User: How does this starting nanobody sit on its target, a BrnT family toxin from Pseudomonadota?

Target: MKAAFDLILDDGSGVLPFEWDTNKDLENQKKHGISFEDAAEIFQNETLTAEDESSVGELREVSIGRLGPDGNAPLILCVVHTDRGGAYRLISARKATSHERSNFDVYFKKTYH

Nanobody: QVQLQESGGGLVQPGGSLRLSCAASGFTFSHSAMYWVRQAPEKGLEWVSTIGSRGKLTYYKDSVKGRFTVSRDNAKNTLYLQMNSLKPEDAAQYYCAKLRNLLGGRRRNGGSNYYRGQGTQVTVSS

Folding the sequences together gives this model.
């Protein structure tokens, strides 16, 4: 069963549409402790996005991003997604590993001076 | 207009407890994740806790796990932070926060990516 969610953008530029399979969302919550509705909020921040090399057929992307406000020591998530008619279709979401977090920090030059 | 108002801060001894509240209005509270952040003097803003829109899933920075509990009452549009076993390093101005609905962190004039209230001060005395 498909859930759909449109985030209405504060700047009036439109909506940011999300969708996901409700069973995969429940599985992700059991496995990783993260719902797709919560994970979608990383796309309200800057993300580091790369093609998922393991995907076959439909193109998948992996986005690493901050869940939450600007600041020190934020929660960083790793979200796998694909495009469905202009929507972010969310496939999996988890906390970034320490290695992934380090790569994220280097790319955005985030340091604790 | 998004409005957030924190309360419940105060002076407490090490090992003591406080419960912070955040009254929210101007948005659909039950559709938004909520965040607790804090700022000590001359330090940057630090993430403390996240609670999902349904109040079911919670996330904590490591140093507060087991001592702090975030919760929400979606019927009352209120966010809570129960703080137990308080330590001197927990002393800070505490803010509740909601992310601005932005695409990819795009910001007008470099503004913040979140809404917050005035904050509530937590002081842990020796």
């Amino acid at each position: 069963m498909k859930a759909a969610f449109d985030l209405i953008l504060d700047d009036g530029s439109g909506v940011l549409p999300f969708e996901w399979d409700t069973n995969k969302d429940l599985e992700n919550q059991k496995k990783h402790g993260i719902s797709f509705e919560d994970a979608a909020e990383i796309f309200q921040n800057e993300t580091l996005t790369a093609e998922d090399e393991s995907s076959v057929g439909e193109l998948r992307e992996v986005s690493i991003g901050r869940l939450g406000p600007d600041g020190n020591a934020p929660l960083i998530l790793c979200v796998v997604h694909t495009d469905r008619g202009g929507a972010y279709r969310l496939i999996s979401a988890r906390k970034a590993t320490s290695h992934e977090r380090s790569n994220f920090d280097v790319y955005f030059k985030k340091t604790y001076h | 207009q998004v409005q957030l108002q924190e309360s419940g801060g105060g002076l407490v001894q090490p090992g003591g407890s406080l419960r912070l509240s955040c009254a929210a209005s101007g948005f659909t509270f039950s559709h938004s994740a909520m965040y607790w952040v804090r700022q000590a003097p001359e330090k940057g803003l630090e993430w403390v806790s996240t609670i999902g829109s349904r109040g079911k899933l919670t996330y904590y920075k490591d140093s507060v796990k087991g001592r702090f509990t975030v919760s929400r009452d979606n019927a009352k549009n209120t966010l809570y932070l129960q703080m137990n076993s308080l330590k001197p390093e927990d002393a800070a101005q505490y803010y509740c926060a909601k992310l601005r609905n932005l695409l990819g962190g795009r910001r007008r004039n470099g503004g913040s990516n979140y809404y917050r209230g005035q904050g509530t001060q937590v002081t842990v005395s020796s």

Advisor: With each chain numbered sequentially, not by an antibody scheme, the binder's CDR1 meets target Glu41 and the Leu67–Pro69 loop, which framework residues also touch. CDR2 lies against target Ile34, Glu37 and Asp38, while CDR3 spans target Leu7–Asp10 and Phe43–Glu46. All structures and effects here are computational predictions without experimental confirmation.

User: I'm curious whether p.Thr50Phe holds the target more firmly. Binder Thr50 only grazes target Leu67.

Advisor: No, less firmly, by prediction. Phe50 rests against target Leu67, but binder Tyr59 loses target Ile34 and Asp38, suggesting that the ring displaces its neighbour. The start remains the template, the design that variants are built on and compared with.

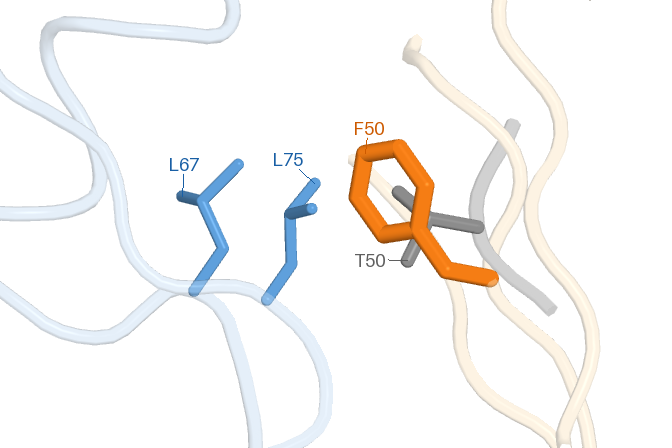
The p.Thr50Phe site, with the old side chain gray, the new one orange, and target Leu67 and Leu75 blue. The close-ups each come from a single predicted structure, whose polar contacts are dashed; the text counts only contacts that most of the models share.

User: I'm deciding whether to order p.Arg54Lys/p.Lys56Gly. Arg54 forms a salt bridge with target Glu37, and Lys56 has no steady partner. Better or worse?

Advisor: Better; predicted binding improves, and this becomes the template. Lys54 keeps the bridge, Gly56 makes no lasting contact, and binder His31 gains target Phe5. Neither substitution can be credited alone.

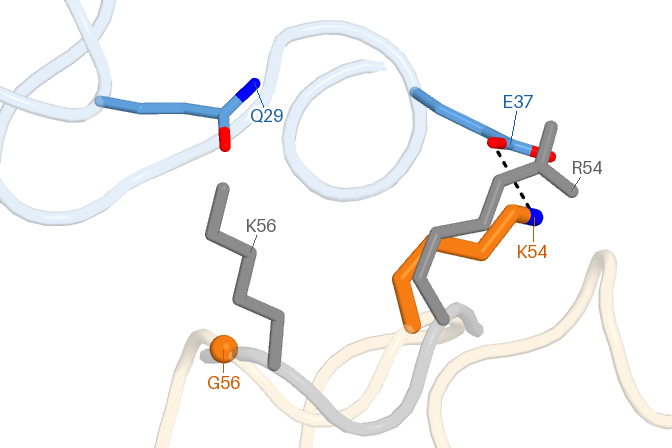
The p.Arg54Lys/p.Lys56Gly sites with target Gln29 and Glu37.

User: Could you tell me how binding shifts with p.Tyr35Arg/p.Gly104Ala? Tyr35 hydrogen-bonds to target Glu41 and covers Leu67–Pro69; Gly104 bonds to target Phe43, backbone to backbone.

Advisor: It shifts far downward in the prediction, and no reliable pose emerges. Losing the tyrosine's ring and hydroxyl could be responsible, but the two substitutions cannot be separated.

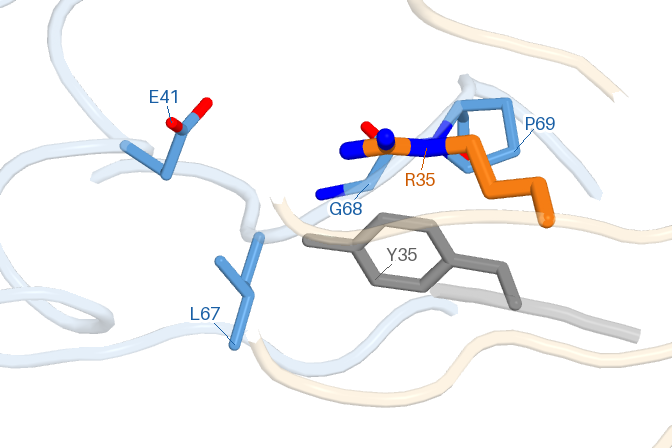
The p.Tyr35Arg site with target Glu41, Leu67, Gly68 and Pro69.

User: Gly105 shares a backbone hydrogen bond with target Gln44. Does p.Gly105Pro do anything at all?

Advisor: Yes, it greatly weakens modelled binding. Pro105 has no stable contact, and binder Gly104 loses its bond to target Phe43. Proline lacks an amide hydrogen and restricts the backbone, which probably disrupts this pairing.

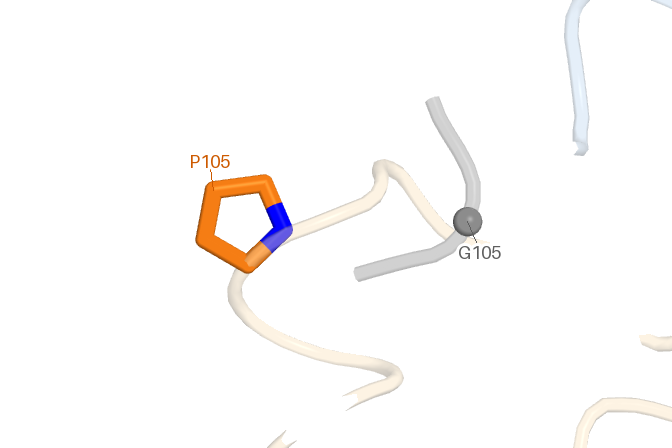
The p.Gly105Pro site, with the old binder laid onto the new pose.

User: How would binding shift with p.Leu102Phe? Leu102 just brushes target Leu9, Phe43 and Gln44.

Advisor: It is predicted to weaken. Phe102 lies against target Asp10, and binder Asn113 gains a hydrogen bond to target Asp70. These contacts don't explain the drop.

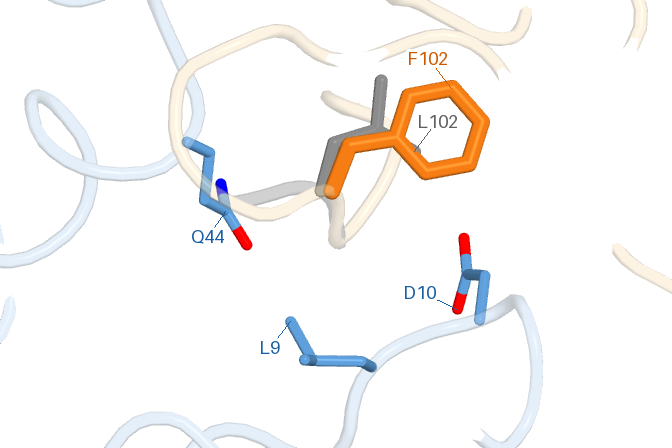
The p.Leu102Phe site with target Leu9, Asp10 and Gln44.

User: Arg107 forms salt bridges with target Glu46 and Asp70 but sits near target Arg66. Does p.Arg107Ala leave the target bound more firmly?

Advisor: No, far less firmly, as computed. Ala107 holds nothing steadily, and binder Asn101 and Leu103 lose target Leu7 and Leu9, respectively. Attraction to the acids apparently outweighs repulsion from the nearby arginine.

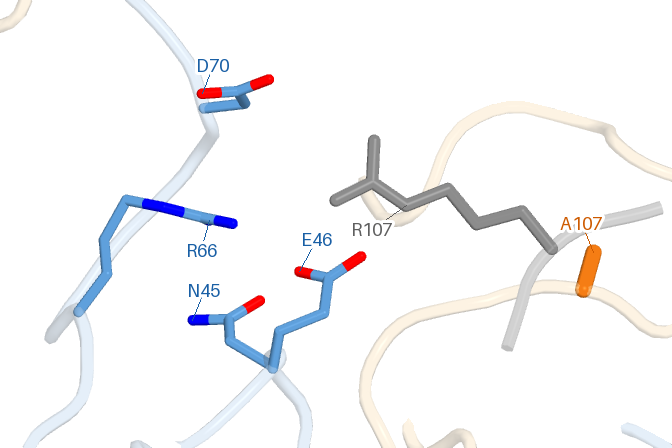
The p.Arg107Ala site with target Glu46, Arg66 and Asp70.

User: I might order p.Gly104Ser, replacing the glycine that pairs with target Phe43. Does it bind better or worse?

Advisor: Worse; expected binding drops. Ser104 touches target Asn45 instead, while binder Asn101 loses packing against target Leu9 and Asp10. Serine may settle the loop into a less useful arrangement.

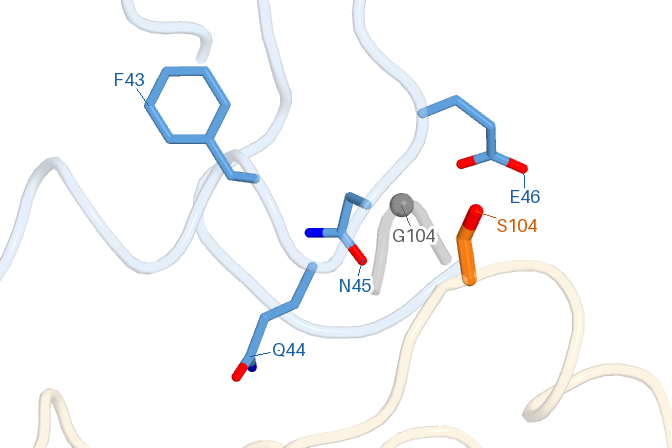
The p.Gly104Ser site with target Phe43 through Glu46.

User: Leu99 rests on target Gly68 and Pro69. Can you say how binding shifts, if at all, with p.Leu99Phe?

Advisor: The prediction shifts sharply downward. Phe99 keeps those partners, but the pose moves, and binder Tyr35 loses target Glu41 and Leu67. The bulkier ring seems to pry neighbouring contacts apart.

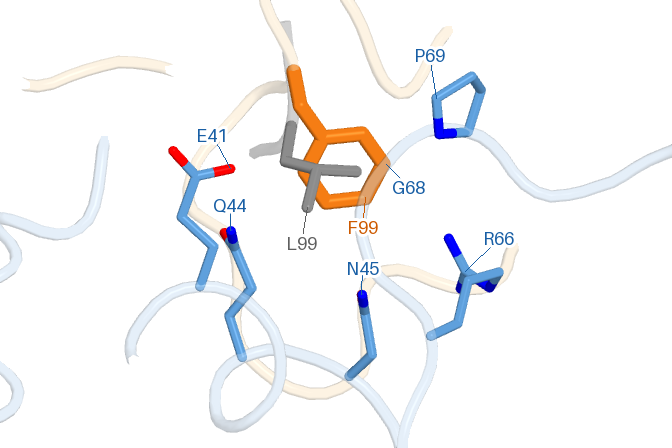
The p.Leu99Phe site with target Glu41, Gln44, Gly68 and Pro69.

User: Does p.Leu102Asp do anything, given how lightly that leucine touches target Leu9, Phe43 and Gln44?

Advisor: Yes, it weakens predicted binding. Asp102 skims target Asp10 and Asp11, and binder Gly104 loses its bond to target Phe43. An acid beside these acids is plausibly repelled.

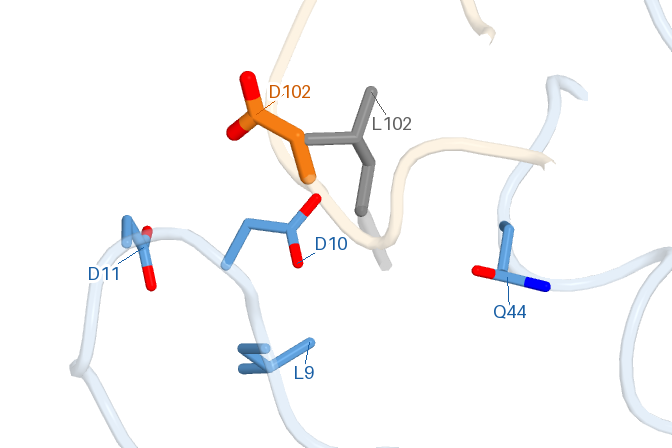
The p.Leu102Asp site with target Leu9, Asp10, Asp11 and Gln44.

User: What would happen to binding with p.Gly104Asn, at the backbone link to target Phe43?

Advisor: It is expected to strengthen, and this variant becomes the template. Asn104 keeps that link, while binder Leu57 loses target Ile34. No new contact explains the gain, though asparagine tolerates some glycine-like backbone shapes and may suit this loop.

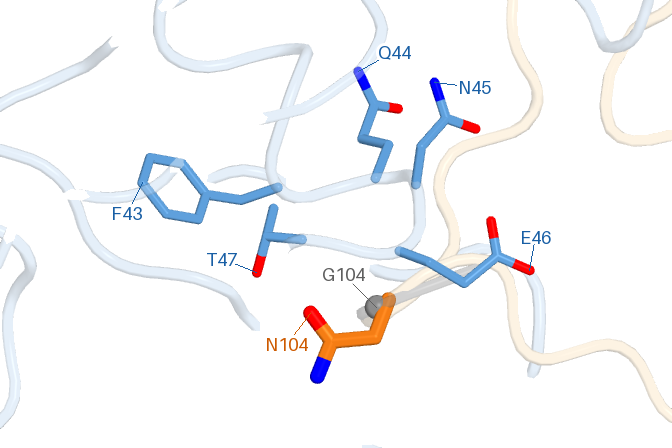
The p.Gly104Asn site with target Phe43 through Thr47.

User: With Asn104 now bonded to target Phe43, I wonder whether p.Asn104Leu gives a firmer hold.

Advisor: No, the modelled hold is looser. Leu104 leans on target Asn45 and Glu46 without that bond, and binder Leu99 leaves target Gly68 and Pro69. As with serine, new packing seems a poor trade for backbone pairing.

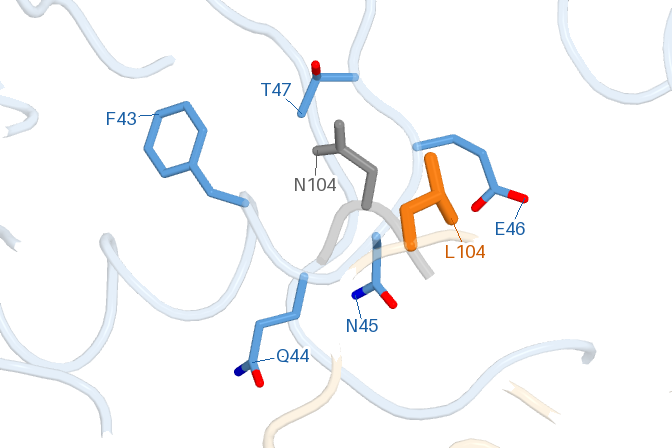
The p.Asn104Leu site with target Phe43 through Thr47.

User: Would p.Asn101Leu be a better or worse variant to order? Asn101 touches target Leu7 and Leu9 and hydrogen-bonds to target Ile8 and Asp10.

Advisor: Much worse; computed binding falls steeply. Leu101 keeps the bonds to target Asp10, but its side chain cannot bond to the Ile8 backbone. Binder Asn104 and Gly105 also lose their backbone pairing, so the Asn101 amide probably anchors the loop.

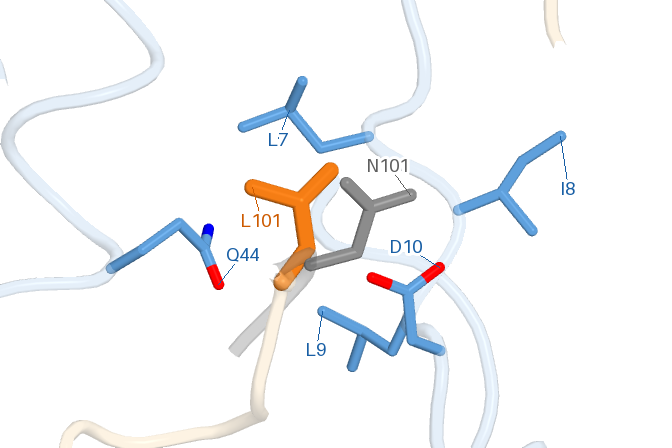
The p.Asn101Leu site with target Leu7 through Asp10 and Gln44.

User: Gly111 has no consistent target contact. Could you tell me whether p.Gly111Trp shifts binding?

Advisor: It shifts upward in the prediction, making this the template. Trp111 settles on target Pro69, and the pose moves. Binder Tyr35, Trp47 and Ser53 gain contacts with target Gly68, Pro69 and Ser35, respectively, while binder Leu99 leaves Gly68 and Pro69. Aromatic rings pack well against proline, which may explain the gain.

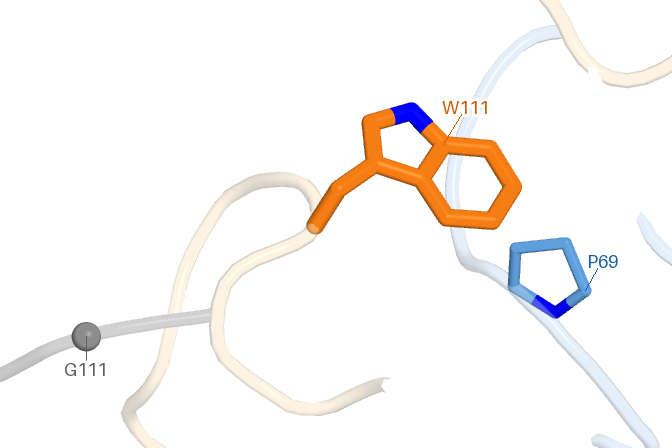
The p.Gly111Trp site with target Pro69, the old binder laid onto the new pose.

User: Tyr114 now touches target Pro69 and bonds to the target's Gly68 backbone. How would binding respond to p.Tyr114Thr?

Advisor: It is expected to weaken. Thr114 has no steady partner, and binder Tyr35 also loses those target residues, although binder Leu99 regains them. Threonine is probably too short to replace the ring.

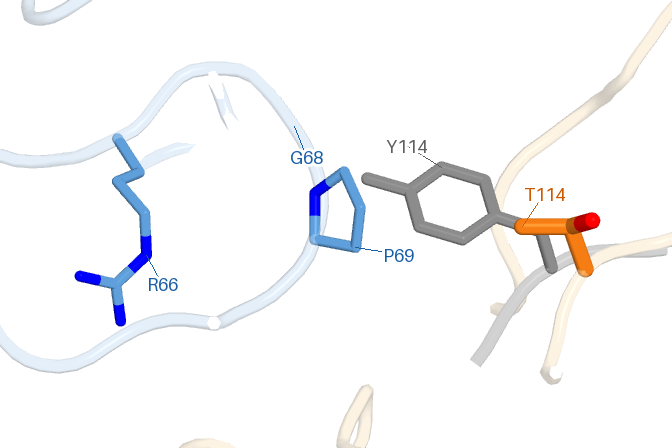
The p.Tyr114Thr site with target Arg66, Gly68 and Pro69.

User: Gly56 now grazes target Gly33. I'd appreciate your view on whether p.Gly56Thr binds more firmly.

Advisor: No, about as firmly, by prediction, so the template keeps Gly56. Thr56 also just brushes target Gly33. Binder Lys54 gains target Ser35 while binder Leu57 loses its backbone bond, changes that may cancel.

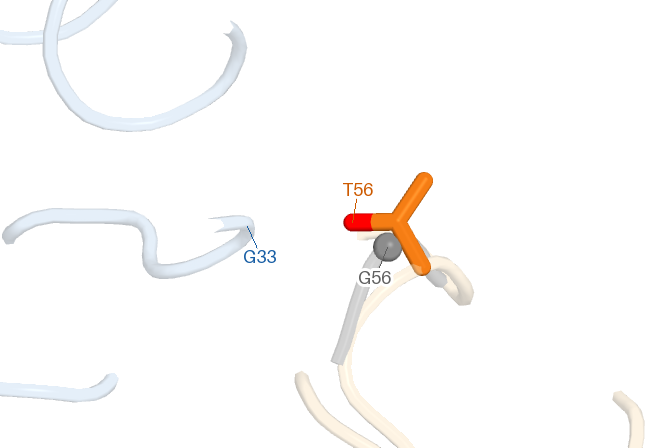
The p.Gly56Thr site with target Gly33.

User: I'm considering ordering p.Leu57Thr. Leu57 pairs with the backbone of target Gly33 and nestles against target Ile34 and Leu75. Better or worse?

Advisor: Far worse; predicted binding drops heavily. Thr57 still bonds to target Gly33 but gives up Ile34 and Leu75. That hydrophobic patch likely needs a larger nonpolar side chain.

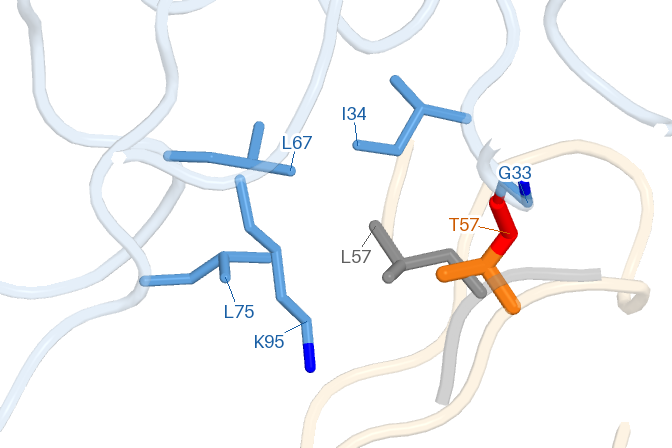
The p.Leu57Thr site with target Gly33, Ile34 and Leu75.

User: Can you tell me how p.Leu102Phe shifts binding on this template, where Leu102 touches target Asp11 and its backbone bonds to target Gln44?

Advisor: Modelled binding shifts downward again. Phe102 retains both contacts and adds target Asp10. No lost contact accounts for it, though a large ring may fit this acidic loop poorly.

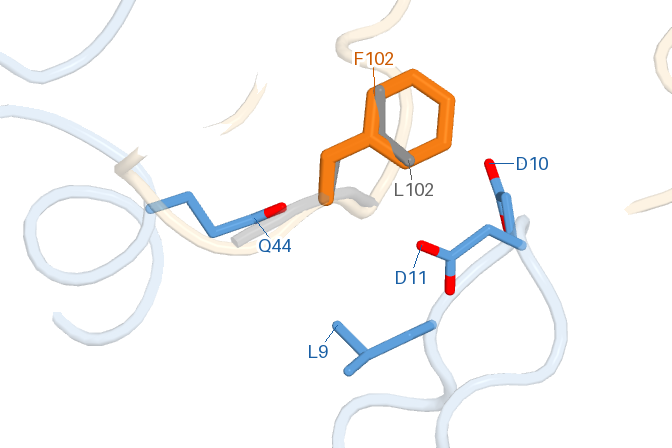
The p.Leu102Phe site with target Leu9, Asp10, Asp11 and Gln44.

User: Does p.Leu102Ile/p.Tyr115Lys change anything? Leu102 meets target Asp11 and Gln44, and Tyr115 hydrogen-bonds to target Asp10.

Advisor: Yes, it weakens computed binding. Ile102 keeps target Gln44 but loses Asp11, and Lys115 finds no stable partner despite its complementary charge. Either loss could be responsible.

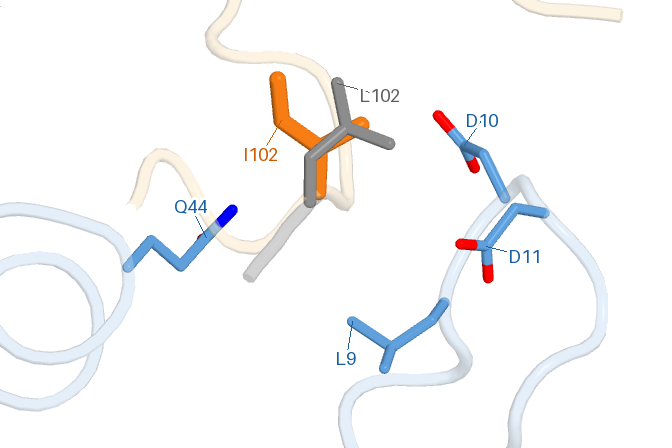
The p.Leu102Ile site with target Leu9, Asp10, Asp11 and Gln44.

User: Which design ranks best overall?

Advisor: The one carrying p.Arg54Lys/p.Lys56Gly/p.Gly104Asn/p.Gly111Trp. It is predicted to bind far better than the start, with a confidently modelled interface.

Its sequence: QVQLQESGGGLVQPGGSLRLSCAASGFTFSHSAMYWVRQAPEKGLEWVSTIGSKGGLTYYKDSVKGRFTVSRDNAKNTLYLQMNSLKPEDAAQYYCAKLRNLLNGRRRNGWSNYYRGQGTQVTVSS

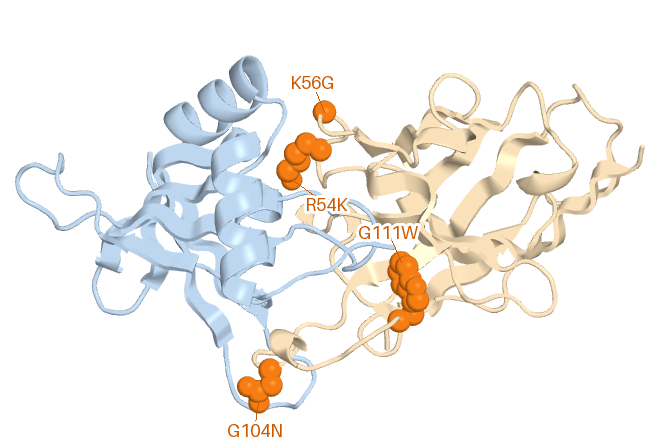
The whole final complex, with the target pale blue, the binder pale orange, and side chains differing from the start as orange spheres.

User: What does this target want from a binder?

Advisor: The predictions favor aromatic binder residues around target Gly68 and Pro69: Tyr35, Trp47, Trp111 and Tyr114, with the tyrosines also supplying hydrogen bonds. They favor hydrophobic Leu57 against target Ile34 and Leu75, and the Asn101 amide against the target's Ile8 backbone. The best design also meets target Glu37, Asp38 and Asp10 with positive Lys54 and hydrogen-bonding Ser53 and Tyr115, respectively.

In CDR3, they favor Asn104, Gly105 and positively charged Arg107, although those comparisons precede the Trp111 pose, where these residues are no longer among the main contacts. Binder position 56 accepts glycine or threonine.

They disfavor phenylalanine at binder positions 50, 99 and 102, aspartate at 102, serine or leucine at 104, and proline at 105. Added bulk appears useful where it reaches target Pro69 from a previously idle position, and costly where it disturbs existing hydrogen bonds.